# Phosphopantetheine adenylyltransferase and a helical minibinder: reading the interface

The target is phosphopantetheine adenylyltransferase from an Oscillospiraceae bacterium, an enzyme of coenzyme A biosynthesis.

Target sequence: MKDGKTVAIVPGSFDPITYGHIDIAKRAAALYDTVYLAVMINDQKKYTFSIEERERIAKRALYGVDNVCVISSKGMLWQLAKELSADAIVKGYRNQVDYDYEQKMAQFNAEKNPFAKTVLLEANEKYYCLSSTVVREKINNNESLEDMLPRAAINEINEILSKRKKS

Starting binder, 71 residues: MSLFEQYGLSPEQERQIKELFREEVERRGARSDADMFSVFARVLKEFAPLPEDVDVLEYLFFIVAKDYEAQ

## The site

The binder lies across several target segments: the loop N42 to K45, the stretch from M76 to Q79, the strand residue K91, and the helix carrying Y101, E102, M105 and F108. At the start, binder helix 4 does much of the work. Its E58 reaches the backbone of target L77, while Y59 and F62 pack near target F108. Binder D53 and D55 both pair with target K91, and both sit close to the like-charged target E102. Binder helix 3 covers target M76 and Q44, and L3 on helix 1 rests on target M105 and F108.

Structures and outcomes here are all computed: each verdict reflects how favorably a structure prediction model rates a variant's interface, and nothing is measured. Each design edits the incumbent, the best design so far.

## Helix 1, the loop before helix 4, and helix 4's first turn

State how Q6R + A41S + V54P, on helices 1, 3 and 4, alters the interaction between the binder and the target.

Result: The interaction is predicted to be enhanced, and all three edits carry forward. Q6 has only a slight touch on target Y101 and K104, whereas R6 forms a salt bridge with target D98. S41 keeps A41's packing on target Q44 and adds an H-bond to N42. P54 keeps V54's contact with target M40 and also meets G12. The binder's E52 gains a backbone H-bond to target S13. Opposite charges at R6 and D98 plausibly help, but the three edits' shares cannot be separated.

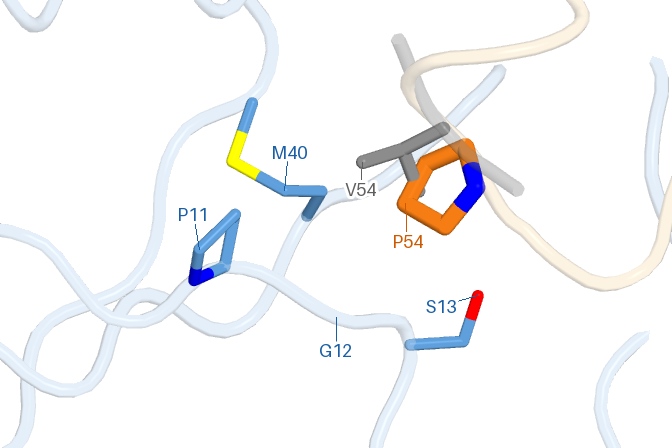
Close-up of V54P with target residues P11, G12, S13 and M40; the old side chain is gray, the new one orange and the target blue. These views use one predicted model apiece and draw its polar contacts as dashes; the text goes by what most predictions agree on, which may be fewer bonds.

Is D55N, on helix 4, likely to strengthen binding?

Result: Yes, likely; N55 joins the incumbent. D55 pairs with target K91 but sits near target E102, also negative. N55 gives up that salt bridge, packs on target L77 and H-bonds to N109, while neighboring V56 loses its packing on Y101. A reasonable inference is that removing a negative charge beside E102 outweighs the lost salt bridge.

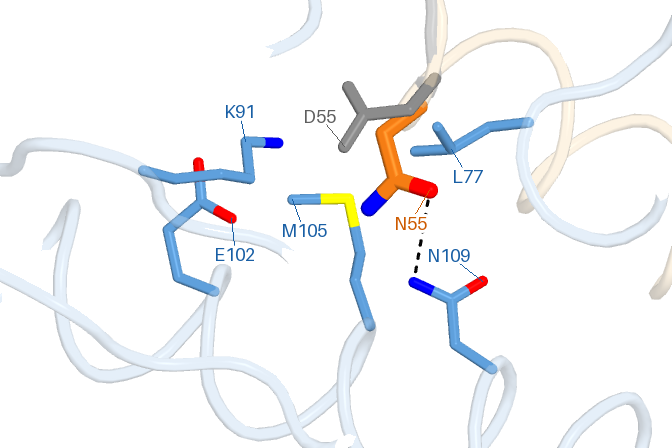
Close-up of D55N with target residues L77, K91, E102, M105 and N109.

Does D33S + E52T, on helix 3 and in the loop before helix 4, improve binding, or is it a liability?

Result: It's predicted to be a serious liability, and the incumbent stays. D33 packs on target M76; E52 has a salt bridge with target R136 and a backbone H-bond to S13. With both edits, the model no longer places the binder with confidence, so there are no new contacts to read. Threonine has no charge to offer R136, a plausible part of the loss, though D33S may share the blame.

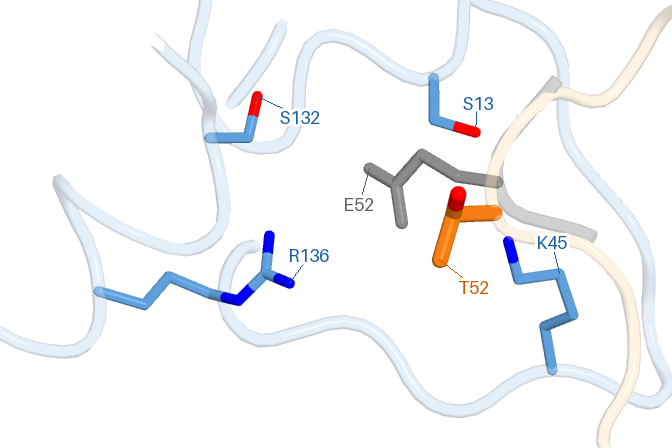
Close-up of E52T with target residues S13, K45, S132 and R136.

## Helix 4 over M76 and L77

State how R6F + V56F + E58W, on helices 1 and 4, alters the interaction.

Result: The interaction is predicted to be greatly diminished; none of the edits is kept. In the incumbent, R6 pairs with target D98 and packs on Y101, V56 packs on M105, and E58 packs on M76 and L77 while its side chain H-bonds to L77's backbone. The variant yields no trustworthy placement. Phenylalanine cannot replace R6's charge, but this design alone cannot say which edit does the harm.

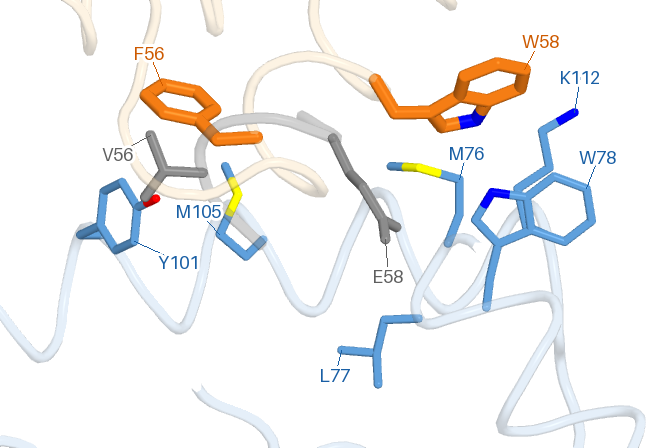
Close-up of E58W and V56F with target residues M76, L77, W78, Y101, M105 and K112.

Is E58F, a single edit on helix 4, likely to strengthen binding?

Result: No, it probably weakens it severely, and E58 stays. Here one edit is enough for the model to lose its confident placement. E58 combines packing on target M76 and L77 with a side-chain H-bond to L77's backbone. Phenylalanine is greasy enough to pack but has no polar group to make that H-bond, which is the likeliest reason.

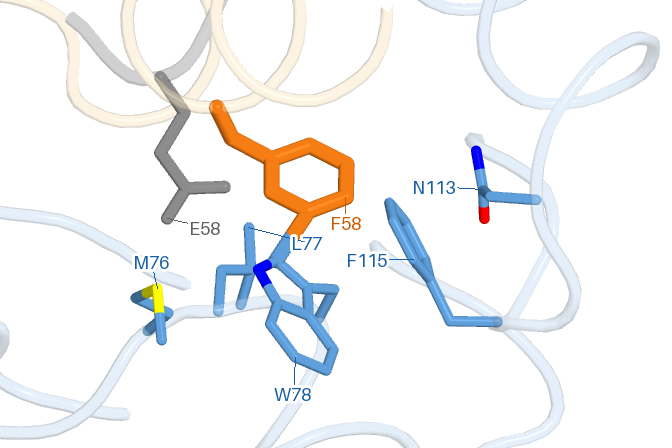
Close-up of E58F with target residues M76, L77, W78, N113 and F115.

## Position 52 and its surroundings

Does L3M + E52D, on helix 1 and in the loop before helix 4, improve binding, or is it a liability?

Result: It's predicted to improve binding, and both edits carry forward. M3 packs on target M105 as well as Y101. D52 keeps the backbone H-bond to target S13 and the salt bridge with R136, then adds a salt bridge with K45 and an H-bond to T133. Elsewhere, the binder's L50 gains a backbone H-bond to K45, N55 an H-bond to K91, and E58 packing on F108. An acid between two basic target residues is sensible chemistry, though L3M may contribute too.

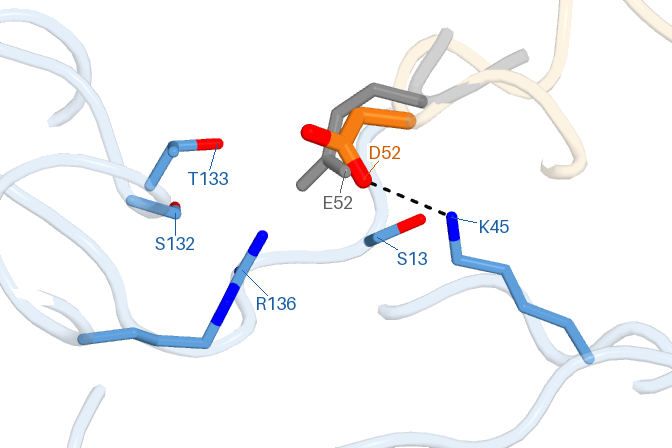
Close-up of E52D with target residues S13, K45, S132, T133 and R136.

State how L9V + L44F, in a loop and on helix 3, alters the interaction.

Result: The interaction is predicted to be enhanced, so V9 and F44 join the incumbent. Neither position has a steady target contact before or after the edits. The contacts therefore don't explain the gain; an effect on the binder's own packing is possible but not shown.

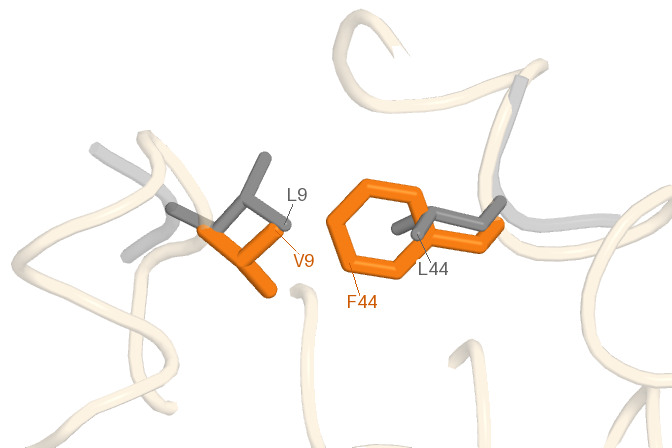
Close-up of L9V and L44F; no target residue is close enough to be drawn.

Is S41F + R42K + D52V, on helix 3 and in the loop before helix 4, likely to strengthen binding?

Result: No, it probably weakens it drastically; the incumbent is unchanged. S41 H-bonds to target N42 and packs on Q44, R42 packs on Q44 too, and D52 holds its network with S13, K45, T133 and R136. The model finds no reliable placement for the variant. Uncharged valine cannot form D52's salt bridges, a likely cost, but three edits arrive together.

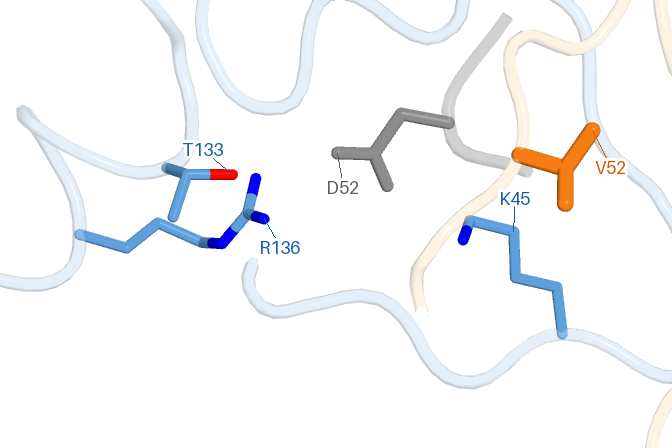
Close-up of D52V, laid onto the earlier design's pose, with target residues K45, T133 and R136.

## Helix 1, helix 3 and the loop near Q44

Does R6E + R42Y, on helices 1 and 3, improve binding, or is it a liability?

Result: It's a predicted liability, and both arginines stay. R6 loses its salt bridge with target D98, and E6 only grazes Y101. Y42 still packs on target Q44, as R42 does. Elsewhere, M1's backbone H-bond to Y101, K45's side-chain H-bond to the backbone of Q44, and L57's packing on N42 disappear. Placing a negative E6 near negative D98 is the plainest suspect, though R42Y is not cleared.

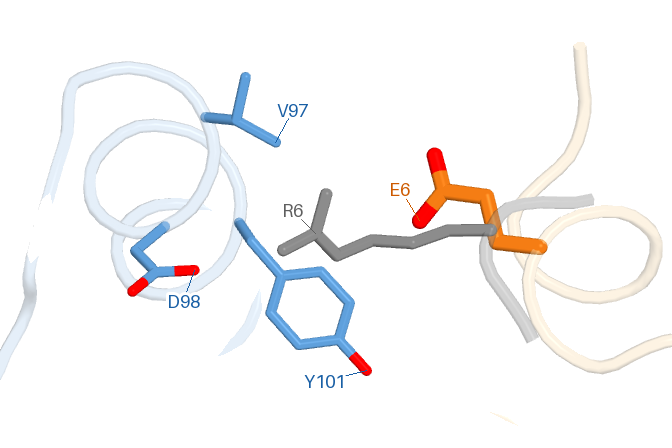
Close-up of R6E with target residues V97, D98 and Y101.

State how F37Y, on helix 3, alters the interaction.

Result: It's predicted to leave the interaction essentially unaltered, so the incumbent keeps F37. Both side chains pack on target M76. The two are similar aromatic rings, which fits the near tie.

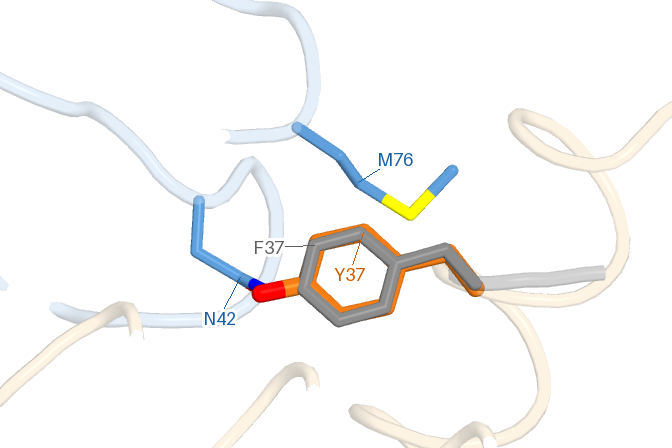
Close-up of F37Y with target residues N42 and M76.

Is L50H, in the loop before helix 4, likely to strengthen binding?

Result: No, it probably weakens it, and L50 stays. H50 still packs on target Q44 and K45, but its backbone H-bond to K45 is gone; neighboring P51 gains one instead. S38's H-bond to target D43 and L57's packing on N42 are also lost. Swapping a greasy side chain for a more polar one may make the remaining packing less favorable.

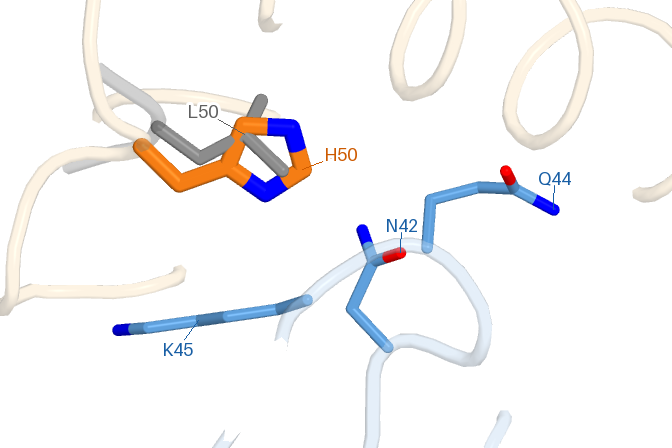
Close-up of L50H with target residues N42, Q44 and K45.

Does M3N, on helix 1, improve binding, or is it a liability?

Result: It's a predicted liability, and M3 stays. M3 packs on target Y101; N3 has only faint contact with Y101 and K104. M1's backbone H-bond to Y101, D52's salt bridge with R136 and L57's packing on N42 also vanish, while P51 gains a backbone H-bond to K45. Asparagine is shorter and more polar than methionine, so it likely suits this packing role poorly.

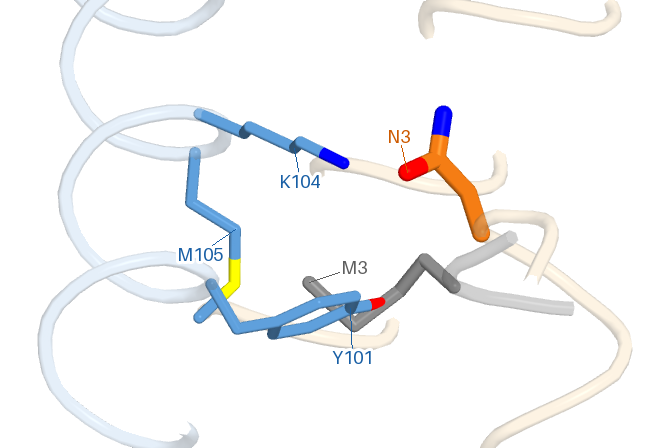
Close-up of M3N with target residues Y101, K104 and M105.

## Helices 3 and 4, from K91 to Q79

State how A34R + D53N, on helix 3 and in the loop before helix 4, alters the interaction.

Result: The interaction is predicted to be greatly diminished, and neither edit is kept. A34 only brushes target M76, and R34 only brushes K74. D53 has a salt bridge with target K91 despite nearby E102; N53 loses it and keeps a faint contact with E102. L57's packing on N42 goes too. The missing charge pair with K91 is a likely cost, but A34R is not excluded.

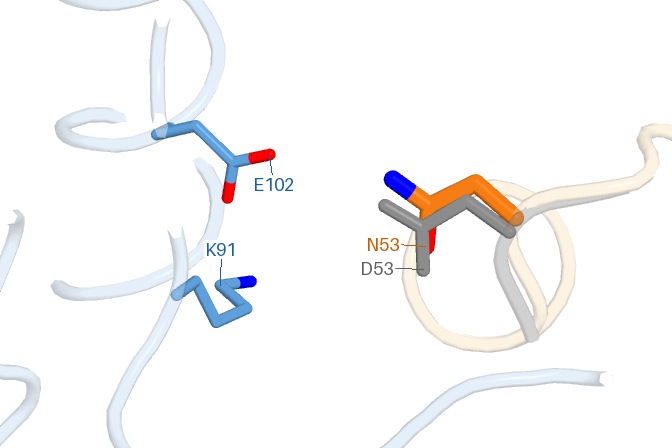
Close-up of D53N with target residues K91 and E102.

Is E58P, on helix 4, likely to strengthen binding?

Result: No, it probably weakens it severely; E58 remains. E58's side chain H-bonds to the backbone of target L77 and W78. P58 still packs on target M76 and touches F108, but those H-bonds are gone, as are M1's to Y101, S38's to D43 and L57's packing on N42. Proline's side chain cannot H-bond, which fits the loss.

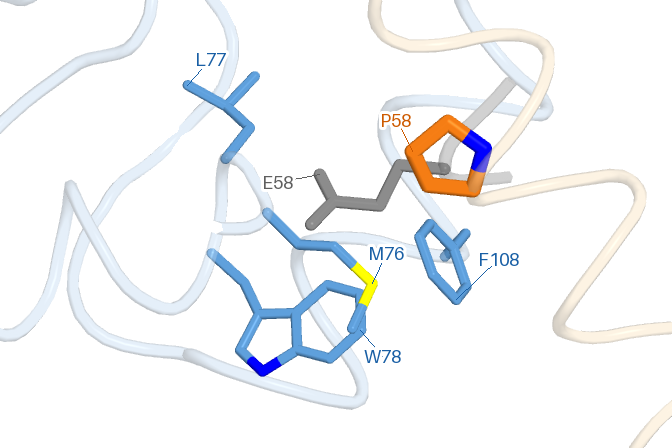
Close-up of E58P with target residues M76, L77, W78 and F108.

Does A34N, on helix 3, improve binding, or is it a liability?

Result: It's predicted to improve binding, and N34 joins the incumbent. A34 makes only marginal contact with target M76, while N34 H-bonds to target Q79. L57's packing on N42 is lost here as well, so that loss need not spoil a design. The gain plausibly comes from a polar side chain meeting a polar partner.

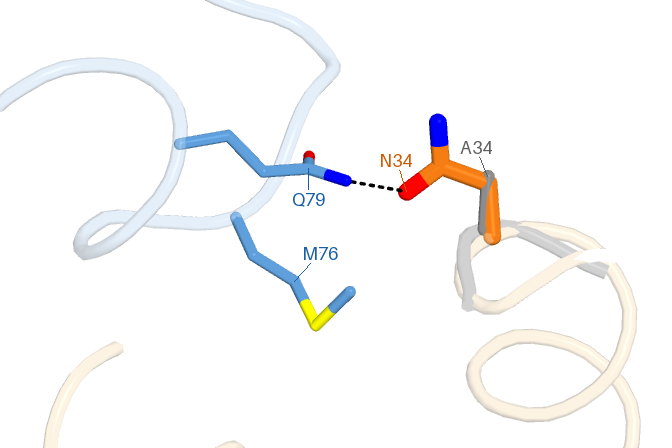
Close-up of A34N with target residues M76 and Q79.

State how N55K + E58I, both on helix 4, alters the interaction.

Result: The interaction is predicted to be greatly diminished, and both edits are dropped. N55 packs on target L77, K91 and M105 and H-bonds to K91 and N109; E58 packs on M76, L77 and F108 and H-bonds to the backbone of L77 and W78. The model has no confident placement for the variant. Isoleucine cannot make E58's H-bonds, a likely contributor, while N55K's share stays open.

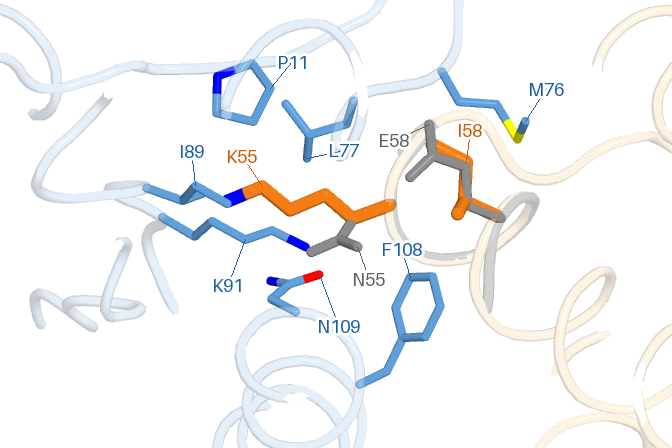
Close-up of N55K and E58I, laid onto the earlier design's pose, with target residues P11, M76, L77, I89, K91, F108 and N109.

Is L50I + V56I + F62L, in the loop before helix 4 and along that helix, likely to strengthen binding?

Result: No, it probably weakens it drastically, and the incumbent stands. Yet all three positions keep their listed contacts: I50 with target Q44 and K45, I56 with M105, L62 with F108 and K112. D33 even gains contacts with W78 and K112, and K66 a salt bridge with E111. S38 loses H-bonds to D43 and Q44, and K45 loses its own to Q44's backbone. These changes don't clearly explain so large a drop.

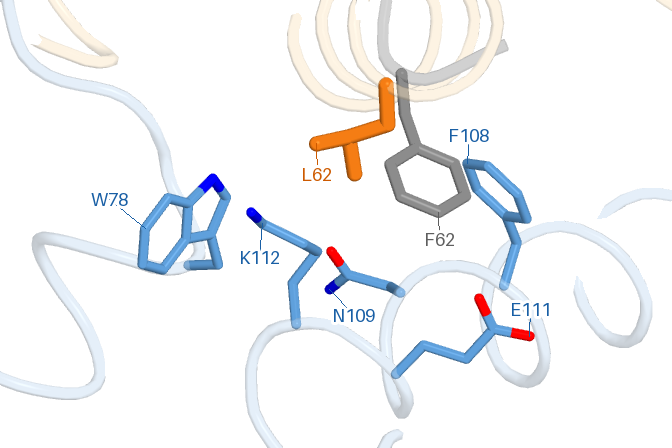
Close-up of F62L with target residues W78, F108, N109, E111 and K112.

## The overall best

The design carrying A34N is the overall best, predicted to bind far better than the start. It combines L3M, Q6R, L9V, A34N, A41S, L44F, E52D, V54P and D55N.

Final binder: MSMFERYGVSPEQERQIKELFREEVERRGARSDNDMFSVFSRVFKEFAPLPDDPNVLEYLFFIVAKDYEAQ

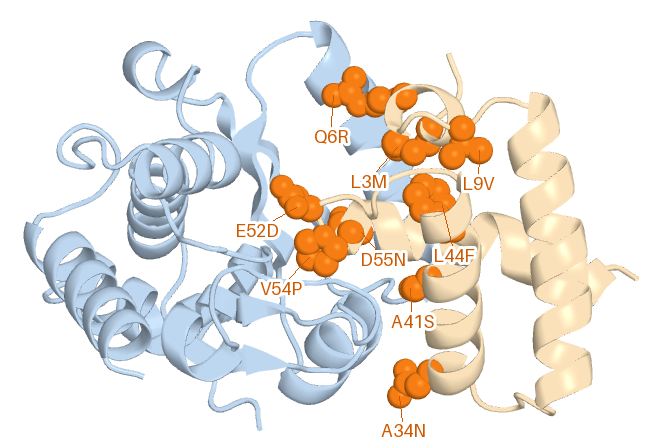
The whole final complex, target pale blue and binder pale orange, with side chains that differ from the start as orange spheres.

## What this target wants from a binder

The predictions most clearly favor glutamate at position 58, where a side-chain H-bond to the backbone around target L77 accompanies packing. Phenylalanine and proline each fail there alone, and tryptophan and isoleucine fail in company.

At position 52 they favor an acid, especially aspartate, facing target K45 and R136; uncharged replacements fail, though always alongside other edits. Keeping D53 opposite K91 also looks prudent, with the same caveat. At position 55, neutral asparagine beats aspartate near E102, while lysine is tested only beside E58I.

On helix 1, a positive residue at position 6 suits target D98, and a greasy, flexible one at position 3 suits Y101; asparagine there is predicted to be worse. On helix 3, asparagine at position 34 reaches Q79, and either phenylalanine or tyrosine serves at 37 over M76. Leucine at position 50 is favored over histidine.

What to avoid, then, is stripping charge from paired positions, setting like charges together, or replacing E58 with a side chain that only packs. The gain from L9V + L44F and the loss from L50I + V56I + F62L remain unexplained, a reminder that contacts tell only part of the story.